# Side-chain swaps in an antibody Fv against GreA

The target was GreA, a transcription elongation factor, from Candidatus Uhrbacteria. The site combined short helices, strands and their connecting loops.

Target sequence: MATYLSAEAFEQMKIELEHRKKIIRREISEKILHAKEMGDLSENFEYQTAKEEQSLNETRIMEIESILYDVVLVKNSQGASRIALGTTFIVETEGKKKTYSLVGSNEANPLEGKISNESPIGIAFLDKKKGDKVEFEAPSGVIKYTILDIF

Starting Fv: VH: QVQLQQSGPRLVRPSQTLSLTCAISGDSITSKSVAWSWIRQSPSRGLEWLGRTWYVRGWYDDYAVSVKSRITVNPDTSRNQFTLQLNSVTPEDTALYYCAREDVNKETGSSYIAYWGQGTLVTVSS VL: QSALTQPASVSGSPGQSITISCTGTSSDVGGSDGISWYQQHPDKAPKVLLYEVSKRASGVSSRFSGSKSGNTASLTISGLQAEDQADYHCSSGYEDSPWVFGGGTKLTVL

Co-folded model of the target and the binder:
């Protein structure tokens, strides 16, 4: 049965999955190994606890993988049909994709793709919709974007 | 060779407007793939970019959020220079001010400060 | 506020190599090519050393080199000389964004 998620929920699940597979799984394996090295009765509680953590973590991993395998991304029915403050969107320029978020000037962070709604590039995207072609007059010249998706 | 020569007053009273001029030699203010900017430096805050202006089919500007409500960078093509105007100054605006040329790699959009003016220490005090 | 973290100071003896780090607070620094480094002697304007992570500006000695790994960019000065004593600033610059500067690093040559 397909699972319906917003783009944001989908991304958060991917982040959780990677963390559980790459960080938590390793930490639990280290706990299990340590418990086995400690000897008889005193390590029974550590070992059982670590095995319980492992079972829960692996179950959650399987749940997330099942959801992501059969996911259908949906937009809010009243959501981002047009770019506005708080919107995350994907553009294409010269065959490359970029992800931006339109934010207030106090939240702007170019290293994270968070562009100010008051900057020249932010203004160029304001109120645009999926499929629109947008031009930005940058110092290097006119850059052309196509809006691929809005979240 | 490109040189940026700054001029302007070194003492400004609180609530007044700080105004500095940067004269460009060896380049045109309408040159492509560059932007003209102001950067200031203080012991407590280090280097702080204030804003820039550039020419592409018209003049555009972009300003740091910290000064956006008070700043204007004005190009003057006839004199090949640009000015900084910072309104309603306070003692916290005391700093060493530099004009600069940003050079942009048109293939990637990355940039660096290729040329710096000599610097003007502006003190804001009564 | 700076999104780029530099050590406040580093020191080295003549002839040694030293490295100054510049670390971003976001994963997007790892994909950024807009990292540049500036040398500033006392009472002088900054001067560009490196741009686009590792490209040397005109007239800059090959003793200065740059690299990036993960979210950290590095400036390495080999064959340290007394005149290298200065402040060093990293930055991230793109045409569509406000500039970000590191807090600066004071290099002392012992």
């Amino acid at each position: 049965m397909a699972t319906y998620l917003s783009a944001e929920a989908f991304e958060q699940m991917k982040i959780e999955l990677e963390h559980r597979k790459k960080i938590i799984r390793r930490e639990i394996s280290e706990k299990i190994l340590h418990a086995k090295e400690m000897g008889d009765l005193s390590e029974n509680f550590e070992y059982q606890t670590a095995k319980e953590e492992q079972s829960l973590n692996e179950t959650r991993i399987m749940e997330i993988e099942s959801i992501l395998y059969d996911v259908v991304l949906v937009k809010n029915s009243q959501g981002a049909s047009r770019i506005a403050l708080g919107t995350t969107f994907i553009v294409e320029t010269e065959g490359k994709k970029k992800t931006y978020s339109l934010v207030g000037s106090n939240e702007a962070n170019p290293l994270e793709g968070k562009i100010s709604n008051e900057s020249p590039i932010g203004i160029a995207f304001l109120d645009k919709k999926k499929g629109d072609k947008v031009e930005f007059e940058a110092p290097s010249g006119v850059i052309k974007y196509t809006i691929l998706d809005i979240f | 060779q490109v040189q940026l020569q700054q001029s302007g007053p070194r003492l400004v009273r609180p609530s007044q407007t700080l105004s500095l001029t940067c004269a460009i030699s060896g380049d045109s203010i309408t040159s492509k793939s560059v932007a003209w900017s102001w950067i200031r430096q203080s012991p407590s805050r280090g280097l702080e970019w204030l804003g820039r202006t550039w020419y592409v089919r018209g003049w555009y500007d972009d300003y740091a959020v910290s000064v956006k409500s008070r700043i204007t960078v004005n190009p003057d093509t006839s004199r090949n220079q640009f000015t900084l105007q910072l309104n309603s100054v306070t003692p916290e605006d005391t700093a060493l001010y530099y004009c600069a040329r940003e050079d942009v790699n048109k293939e990637t959009g990355s940039s660096y400060i290729a040329y710096w003016g000599q610097g003007t220490l502006v003190t804001v005090s009564s | 506020q700076s999104a780029l973290t530099q050590p406040a100071s580093v020191s080295g003896s003549p002839g040694q190599s030293i490295t100054i780090s510049c670390t971003g607070t976001s994963s997007d620094v790892g994909g950024s090519d807009g990292i540049s480094w500036y040398q500033q002697h006392p009472d002088k304007a900054p001067k560009v050393l490196l741009y686009e992570v590792s490209k040397r500006a005109s007239g800059v000695s090959s003793r200065f080199s740059g690299s990036k790994s993960g979210n950290t960019a590095s400036l390495t000065i080999s064959g340290l000389q007394a005149e290298d004593q200065a402040d060093y600033h990293c930055s991230s610059g793109y045409e569509d964004s406000p500039w970000v500067f590191g807090g600066g690093t004071k290099l002392t040559v012992l």

Numbering runs sequentially along each chain rather than by an antibody scheme. Binder residues are marked VH or VL, and all others belong to GreA.

In the starting model, VH gathered around the stretch from Glu135 to Gly141, while the third VL loop reached Pro110, Ile121, Phe136 and Ala138 to Ser140. All structures and binding outcomes here were computed, not measured. Each design was built on and compared with the template, meaning the best design so far.

## VH Trp54Phe and Val104Asp, VL Gly93Ser and Asp96Ile

This design put phenylalanine in place of VH Trp54, aspartate in place of VH Val104, serine in place of VL Gly93 and isoleucine in place of VL Asp96. The tryptophan had hydrogen-bonded to the Glu137 backbone and touched Pro120, Ala138 and Pro139, while VL Asp96 lay against Ile121 and Phe136.

With these swaps, predicted engagement was impaired. No reliable pose emerged, and no single swap could be blamed.

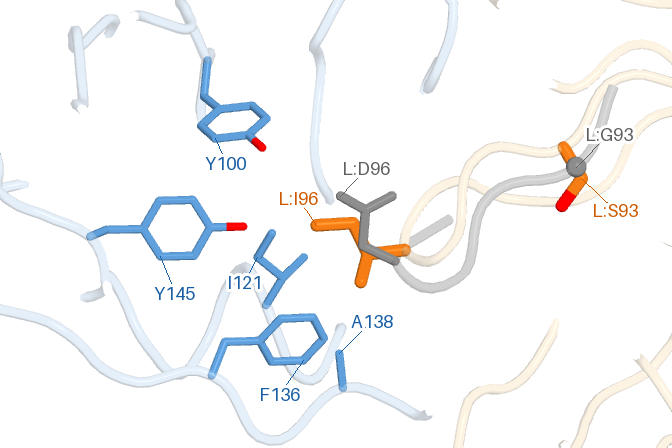
VL Asp96Ile and Gly93Ser are overlaid on the earlier pose near Ile121 and Phe136, with old side chains gray, new ones orange and target residues blue. Here and below, any dashes link polar atoms that lie close in one sampled model; the text goes by what most predictions agree on, which may be fewer bonds.

## VH Tyr60Lys

Lysine went in place of VH Tyr60, which had rested against Glu137.

The Fv bearing it was predicted to stick better than the template. Lysine kept the contact and added a salt bridge to Glu137, so charge pairing probably explained the gain. The swap was carried forward.

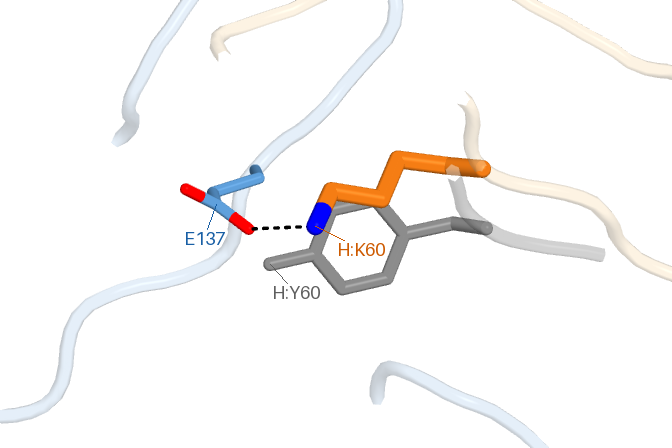
VH Tyr60Lys is shown with Glu137.

## VL Asp28Trp, Val29Asp, Tyr94Asp and Asp96Leu

VL received tryptophan in place of Asp28, aspartate in place of both Val29 and Tyr94, and leucine in place of Asp96. Only the last had made steady contact, with Ile121 and Phe136.

The prediction for this design was better binding, and all four swaps entered the template. VL Trp28 lay against Leu111 and Glu112, and the backbones of VL Thr25 and Ser26 gained hydrogen bonds to Glu112. VL Asp94 met Pro110, VL Asp29 found no steady partner, and VL Leu96 gave Ile121 and Phe136 a nonpolar neighbor. The wider footprint and better hydrophobic match may both have helped.

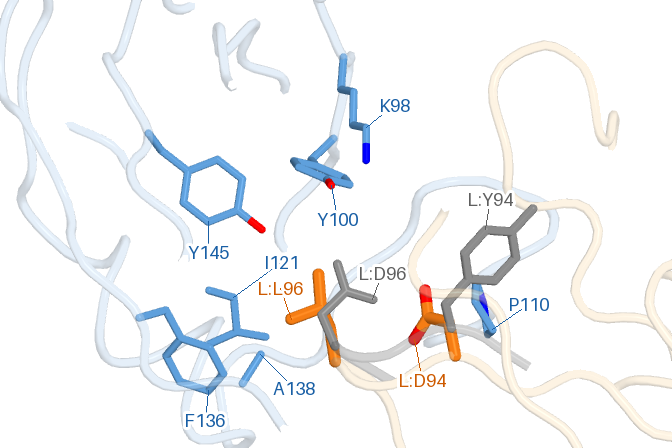
VL Asp96Leu and Tyr94Asp appear with Pro110, Ile121 and Phe136.

## VL Ser97Phe

Phenylalanine was tried in place of VL Ser97, which had touched Pro110.

Calculations indicated that the swap was roughly neutral toward complex formation, and it was not kept. The ring also reached Asn109, Lys114 and Ile115, but these added contacts brought no evident benefit.

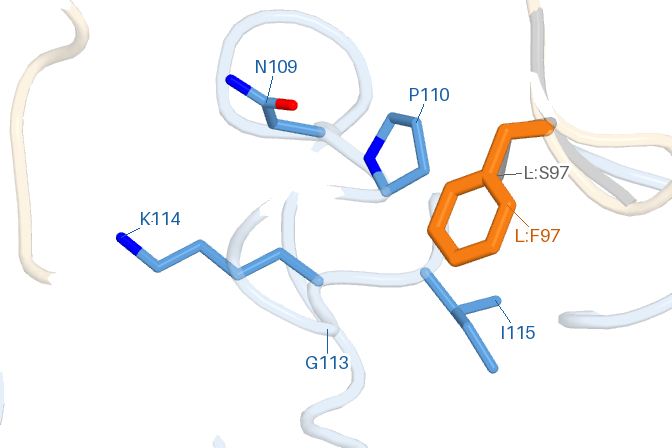
VL Ser97Phe is drawn with Asn109, Pro110, Lys114 and Ile115.

## VH Trp54Tyr

Tyrosine stood in place of VH Trp54, which had bonded to the Glu137 backbone and covered Ala138 and Pro139.

Modelled engagement was about preserved, and the template stayed as it was. Tyrosine retained the hydrogen bond and packed along Glu137 to Pro139, suggesting that either aromatic hydrogen-bond donor could serve.

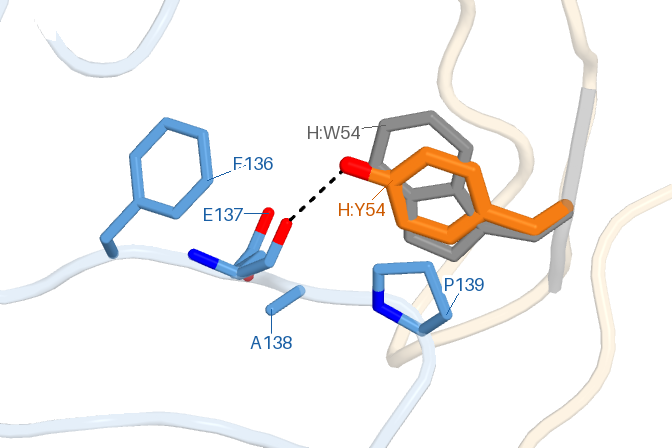
VH Trp54Tyr appears beside Glu137, Ala138 and Pro139.

## VH Trp54Met

Methionine went in place of the same VH Trp54, against Glu137 to Pro139.

This Fv was predicted to stick far worse than the template and could not be placed reliably on GreA. Flexible methionine has neither a ring nor a side-chain donor, and probably could not hold this stretch as tryptophan and tyrosine had.

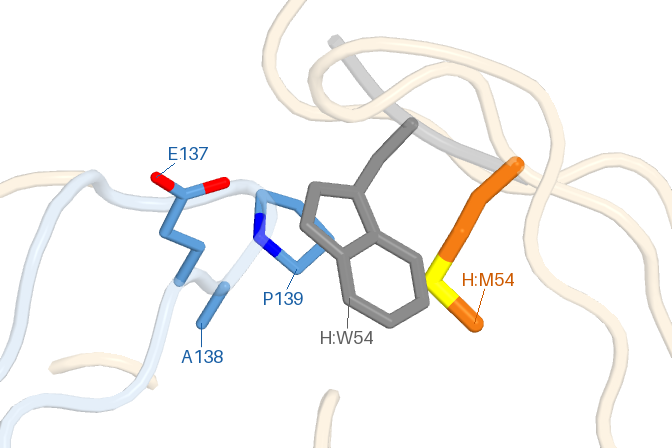
VH Trp54Met is shown with Glu137, Ala138 and Pro139.

## VL Gly93Leu

Leucine was put in place of VL Gly93, which had only grazed Pro110.

The computed result was weaker binding. Leucine got no better purchase on Pro110, although VH Ala35 gained contact with Pro139. The contacts did not explain the loss; the loop may have depended on glycine's small size or flexibility.

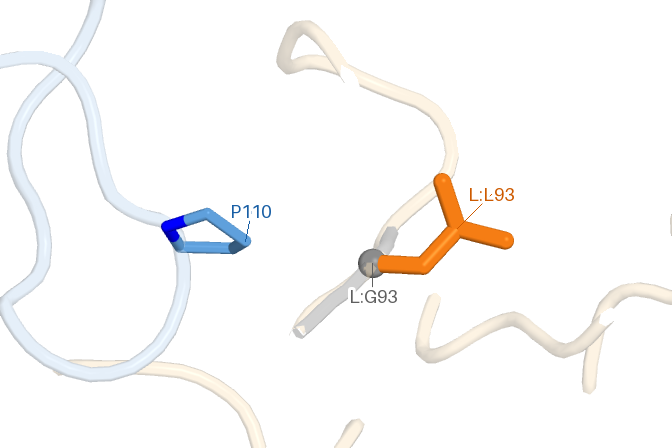
VL Gly93Leu is drawn with Pro110.

## VH Trp54Phe, VL Trp28Asp, Glu95His and Ser97Thr

This design had phenylalanine in place of VH Trp54, aspartate in place of VL Trp28, histidine in place of VL Glu95 and threonine in place of VL Ser97. The old residues had contacted, respectively, Glu137 to Pro139, Leu111 and Glu112, Ala138 to Ser140, and Pro110.

Calculations indicated that the set strongly disfavored complex formation. VH Phe54 lacked the bond to Glu137, and VL His95 bonded to Ser140 but no longer to its backbone. VL Asp28 lost steady contact, VL Thr25 and Ser26 lost bonds to Glu112, and VL Thr97 stayed on Pro110. Any of these losses could have contributed.

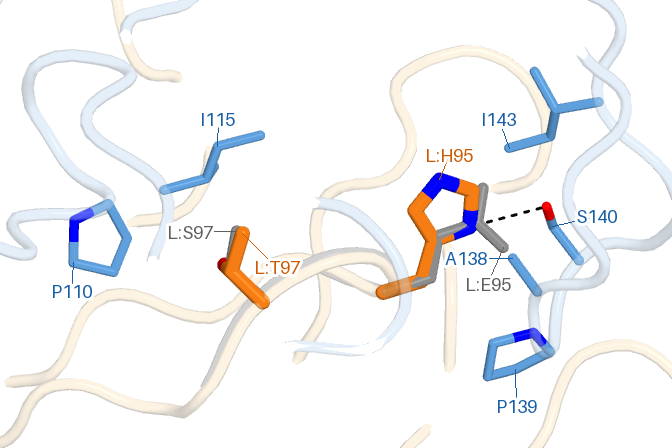
VL Glu95His and Ser97Thr appear with Pro110, Pro139, Ser140 and Ile143.

## VL Ile35Leu

Leucine went in place of VL Ile35, which had leaned on Leu111.

Predicted engagement was enhanced, and the swap joined the template. Leucine still met Leu111, while VL Trp28 gained a hydrogen bond to Glu112. Moving the side-chain branch may have let the loop settle more favorably.

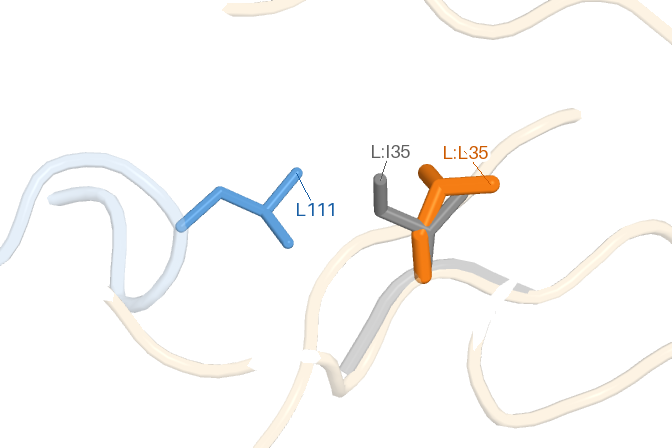
VL Ile35Leu is shown beside Leu111.

## VH Ser33Leu

Leucine was tried in place of VH Ser33, whose backbone had hydrogen-bonded to that of Pro139.

The design was expected to stick about as well as the template and was not adopted. Leucine kept the bond and added contact with Ser140. A main-chain interaction plausibly left the side chain free to vary.

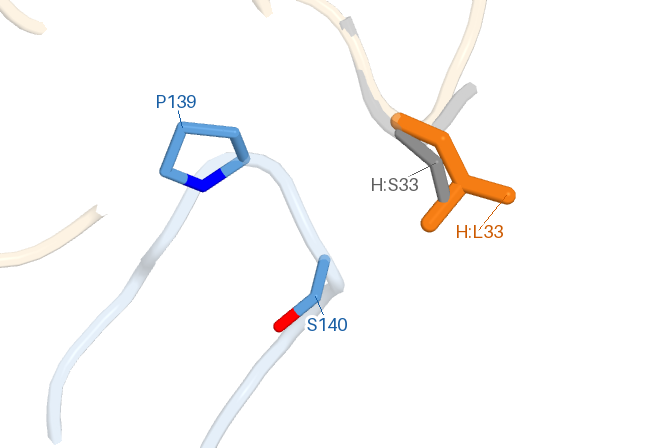
VH Ser33Leu appears with Pro139 and Ser140.

## VH Arg57Asn, Val104Thr and Lys106Ser, VL Glu95Ser

The swaps were asparagine in place of VH Arg57, threonine in place of VH Val104, and serine in place of both VH Lys106 and VL Glu95. The arginine had formed salt bridges with Glu135 and Glu137. VL Glu95 had bonded to Ser140, which the other two only brushed.

Here the prediction was much weaker binding. The salt bridges and the bonds to Ser140 disappeared, probably outweighing new packing such as that of VH Thr104 on Ser140.

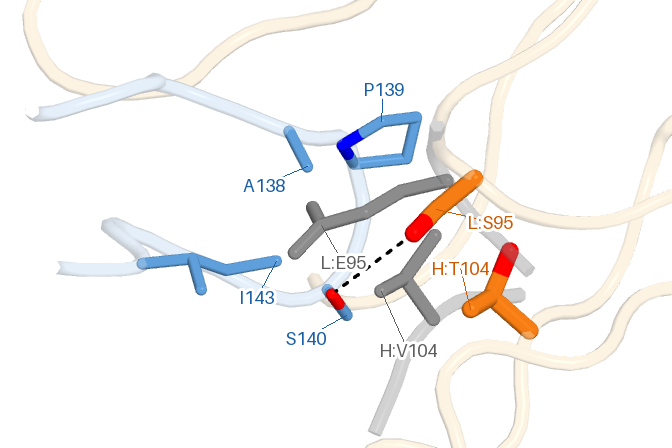
VL Glu95Ser and VH Val104Thr are drawn with Ala138, Pro139 and Ser140.

## VH Arg57Gly, VL Ser32Pro, Gly34Ser and Ser92Met

Glycine went in place of VH Arg57, proline in place of VL Ser32, serine in place of VL Gly34 and methionine in place of VL Ser92. The arginine had paired with Glu135 and Glu137, and VL Gly34 had skimmed Leu111. VL Ser32 had bonded to the Pro110 backbone, and VL Ser92 to Asn109.

In the calculations, complex formation was heavily disfavored. Those salt bridges and hydrogen bonds were lost, as were bonds from VL Thr25 to Glu112 and VL Ser26 to Lys114. Proline cannot donate a backbone hydrogen bond and glycine offers no charge, so several swaps may have shared the blame.

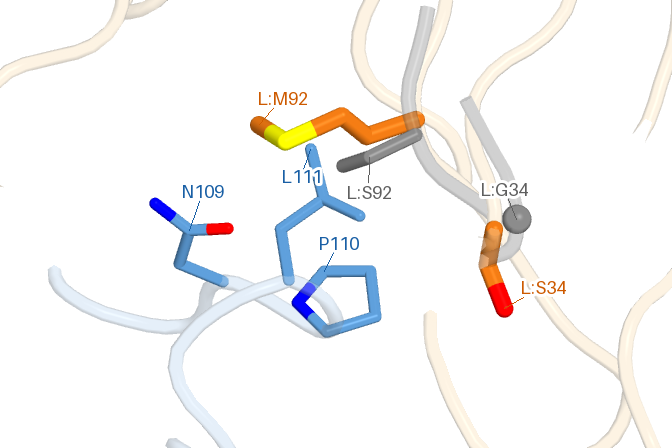
VL Ser92Met and Gly34Ser appear with Asn109, Pro110 and Leu111.

## VH Ala35Arg, VL Trp28Arg, Gly31Tyr and Ser32Thr

Arginine stood in place of both VH Ala35 and VL Trp28, tyrosine in place of VL Gly31 and threonine in place of VL Ser32. The tryptophan had held Leu111 and Glu112, and the serine Pro110, while the others scarcely reached GreA.

Predicted engagement was severely impaired, and there was no dependable pose to interpret. Crowding at formerly small positions and loss of the tryptophan were both possible causes.

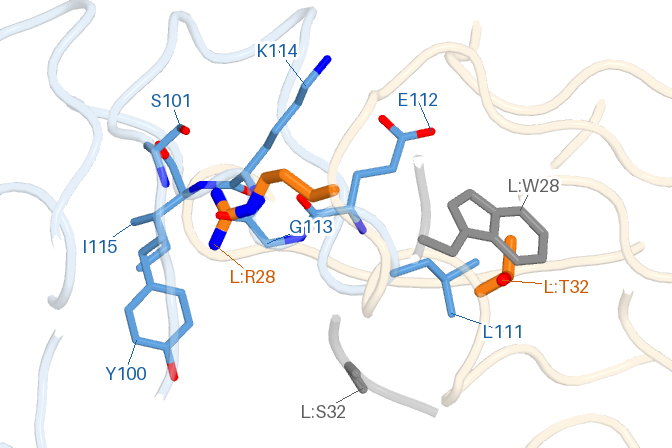
VL Trp28Arg and Ser32Thr are overlaid on the earlier pose near Leu111, Glu112 and Gly113.

## VL Glu95Tyr

Tyrosine went in place of VL Glu95, which had lain on Ala138 and Pro139 and bonded to the side chain and backbone of Ser140.

This Fv was predicted to stick far worse than the template. Tyrosine added contacts with Phe136 and Ile143 and a bond to Tyr145, but gave up Ser140, while VL Leu96 traded Phe136 for Tyr100. Extra packing apparently could not replace the carboxylate's hold on the Ser140 loop.

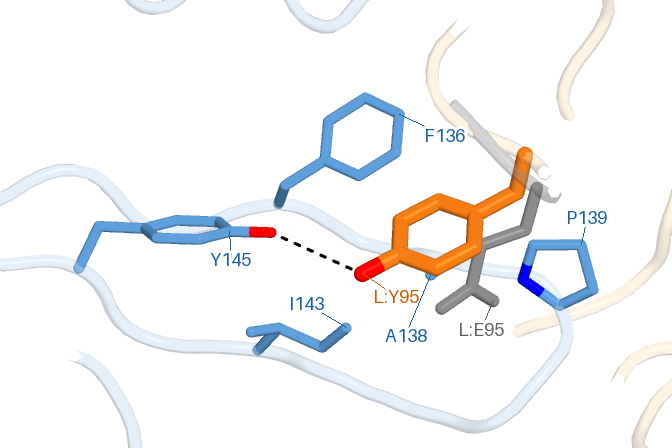
VL Glu95Tyr is shown with Phe136, Pro139, Ile143 and Tyr145.

## VH Thr108Val, VL Ser27Lys, Gly31Pro and Asp94Thr

This design carried valine in place of VH Thr108, lysine in place of VL Ser27, proline in place of VL Gly31 and threonine in place of VL Asp94. Only the aspartate, on Pro110, had made more than glancing contact.

Modelled binding came out weaker. The pose shifted, with VL Pro31 meeting Lys98 and Tyr100, and VL Asp29 and Gly30 bonding to the Leu111 backbone. VL Ser32 left Pro110 and VL Trp28 lost its bond to Glu112, suggesting an unfavorable rearrangement of the loop.

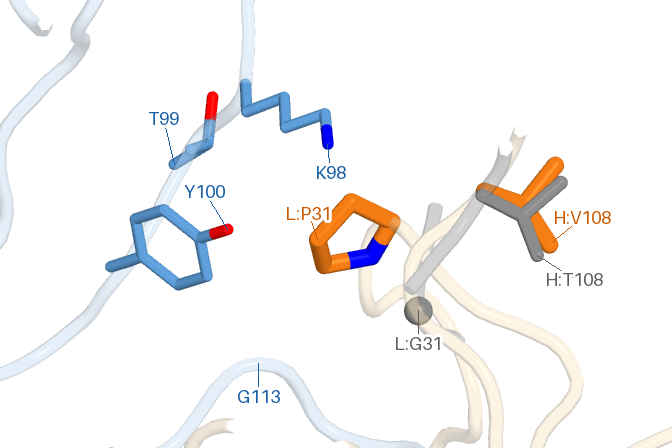
VL Gly31Pro and VH Thr108Val appear with Lys98, Tyr100 and Gly113.

## VL Gly31Leu

Leucine was put in place of VL Gly31, which had brushed Pro110, Leu111 and Gly113.

Calculations indicated that it disfavored complex formation. Leucine only grazed Glu112, and VL Ser32 gained contact with Leu111 but again lost its backbone bond to Pro110. Glycine probably allowed the loop shape that this bond required.

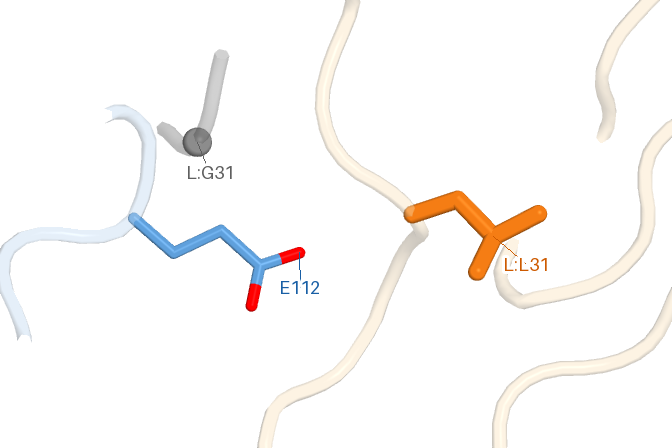
VL Gly31Leu is drawn with Glu112.

## VH Val104Ile, VL Leu35Asn, Ser92Arg and Leu96Ile

Isoleucine went in place of both VH Val104 and VL Leu96, asparagine in place of VL Leu35 and arginine in place of VL Ser92. In that order, the old residues had skimmed Pro139 and Ser140, touched Ile121 and Phe136, met Leu111, and contacted Asn109 to Leu111.

Predicted engagement was greatly impaired, and the pose moved. VL Asn35 left Leu111, VL Arg92 made no bond to Asn109, and VL Ile96 exchanged Ile121 for Tyr100. Bonds from the VL backbone to Glu112 also broke. Added polarity and bulk beside Leu111 may have been responsible, though no swap was isolated.

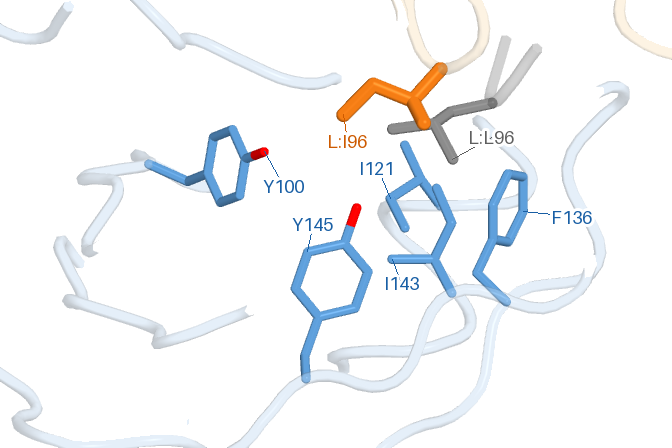
VL Leu96Ile is shown with Tyr100, Ile121 and Phe136.

## The resulting Fv and the target's preferences

The best design combined VH Lys60 with VL Trp28, Asp29, Leu35, Asp94 and Leu96. It was predicted to bind far better than the starting Fv, through a confidently modelled interface.

Final Fv: VH: QVQLQQSGPRLVRPSQTLSLTCAISGDSITSKSVAWSWIRQSPSRGLEWLGRTWYVRGWKDDYAVSVKSRITVNPDTSRNQFTLQLNSVTPEDTALYYCAREDVNKETGSSYIAYWGQGTLVTVSS VL: QSALTQPASVSGSPGQSITISCTGTSSWDGGSDGLSWYQQHPDKAPKVLLYEVSKRASGVSSRFSGSKSGNTASLTISGLQAEDQADYHCSSGDELSPWVFGGGTKLTVL

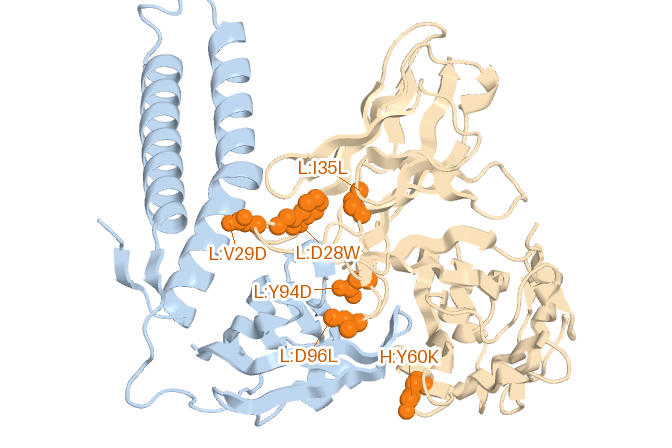
The final complex is shown with GreA pale blue, the Fv pale orange and the side chains changed from the start as orange spheres.

Along Glu135 to Ser140, the predictions favored positive side chains at VH 57 and 60 facing the glutamates, an aromatic hydrogen-bond donor at VH 54, and glutamate at VL 95 holding Ser140. Around Asn109 to Glu112, they favored leucine at VL 35, tryptophan at VL 28 and small hydrogen-bonding residues at VL 25, 26, 32 and 92. Leucine at VL 96 covered Ile121 and Phe136. Support for VH 57 and VL 28, 32, 92 and 96 came from combined swaps, and that for VL 25 and 26 from contacts alone.

The predictions argued against methionine at VH 54, tyrosine at VL 95 and bulk in place of the glycines at VL 31 and 93. Larger side chains at VH 33 and VL 97 added contact without predicted gain. Overall, the models favored matching the target's charges and nonpolar patches while keeping the hydrogen bonds to its backbone intact.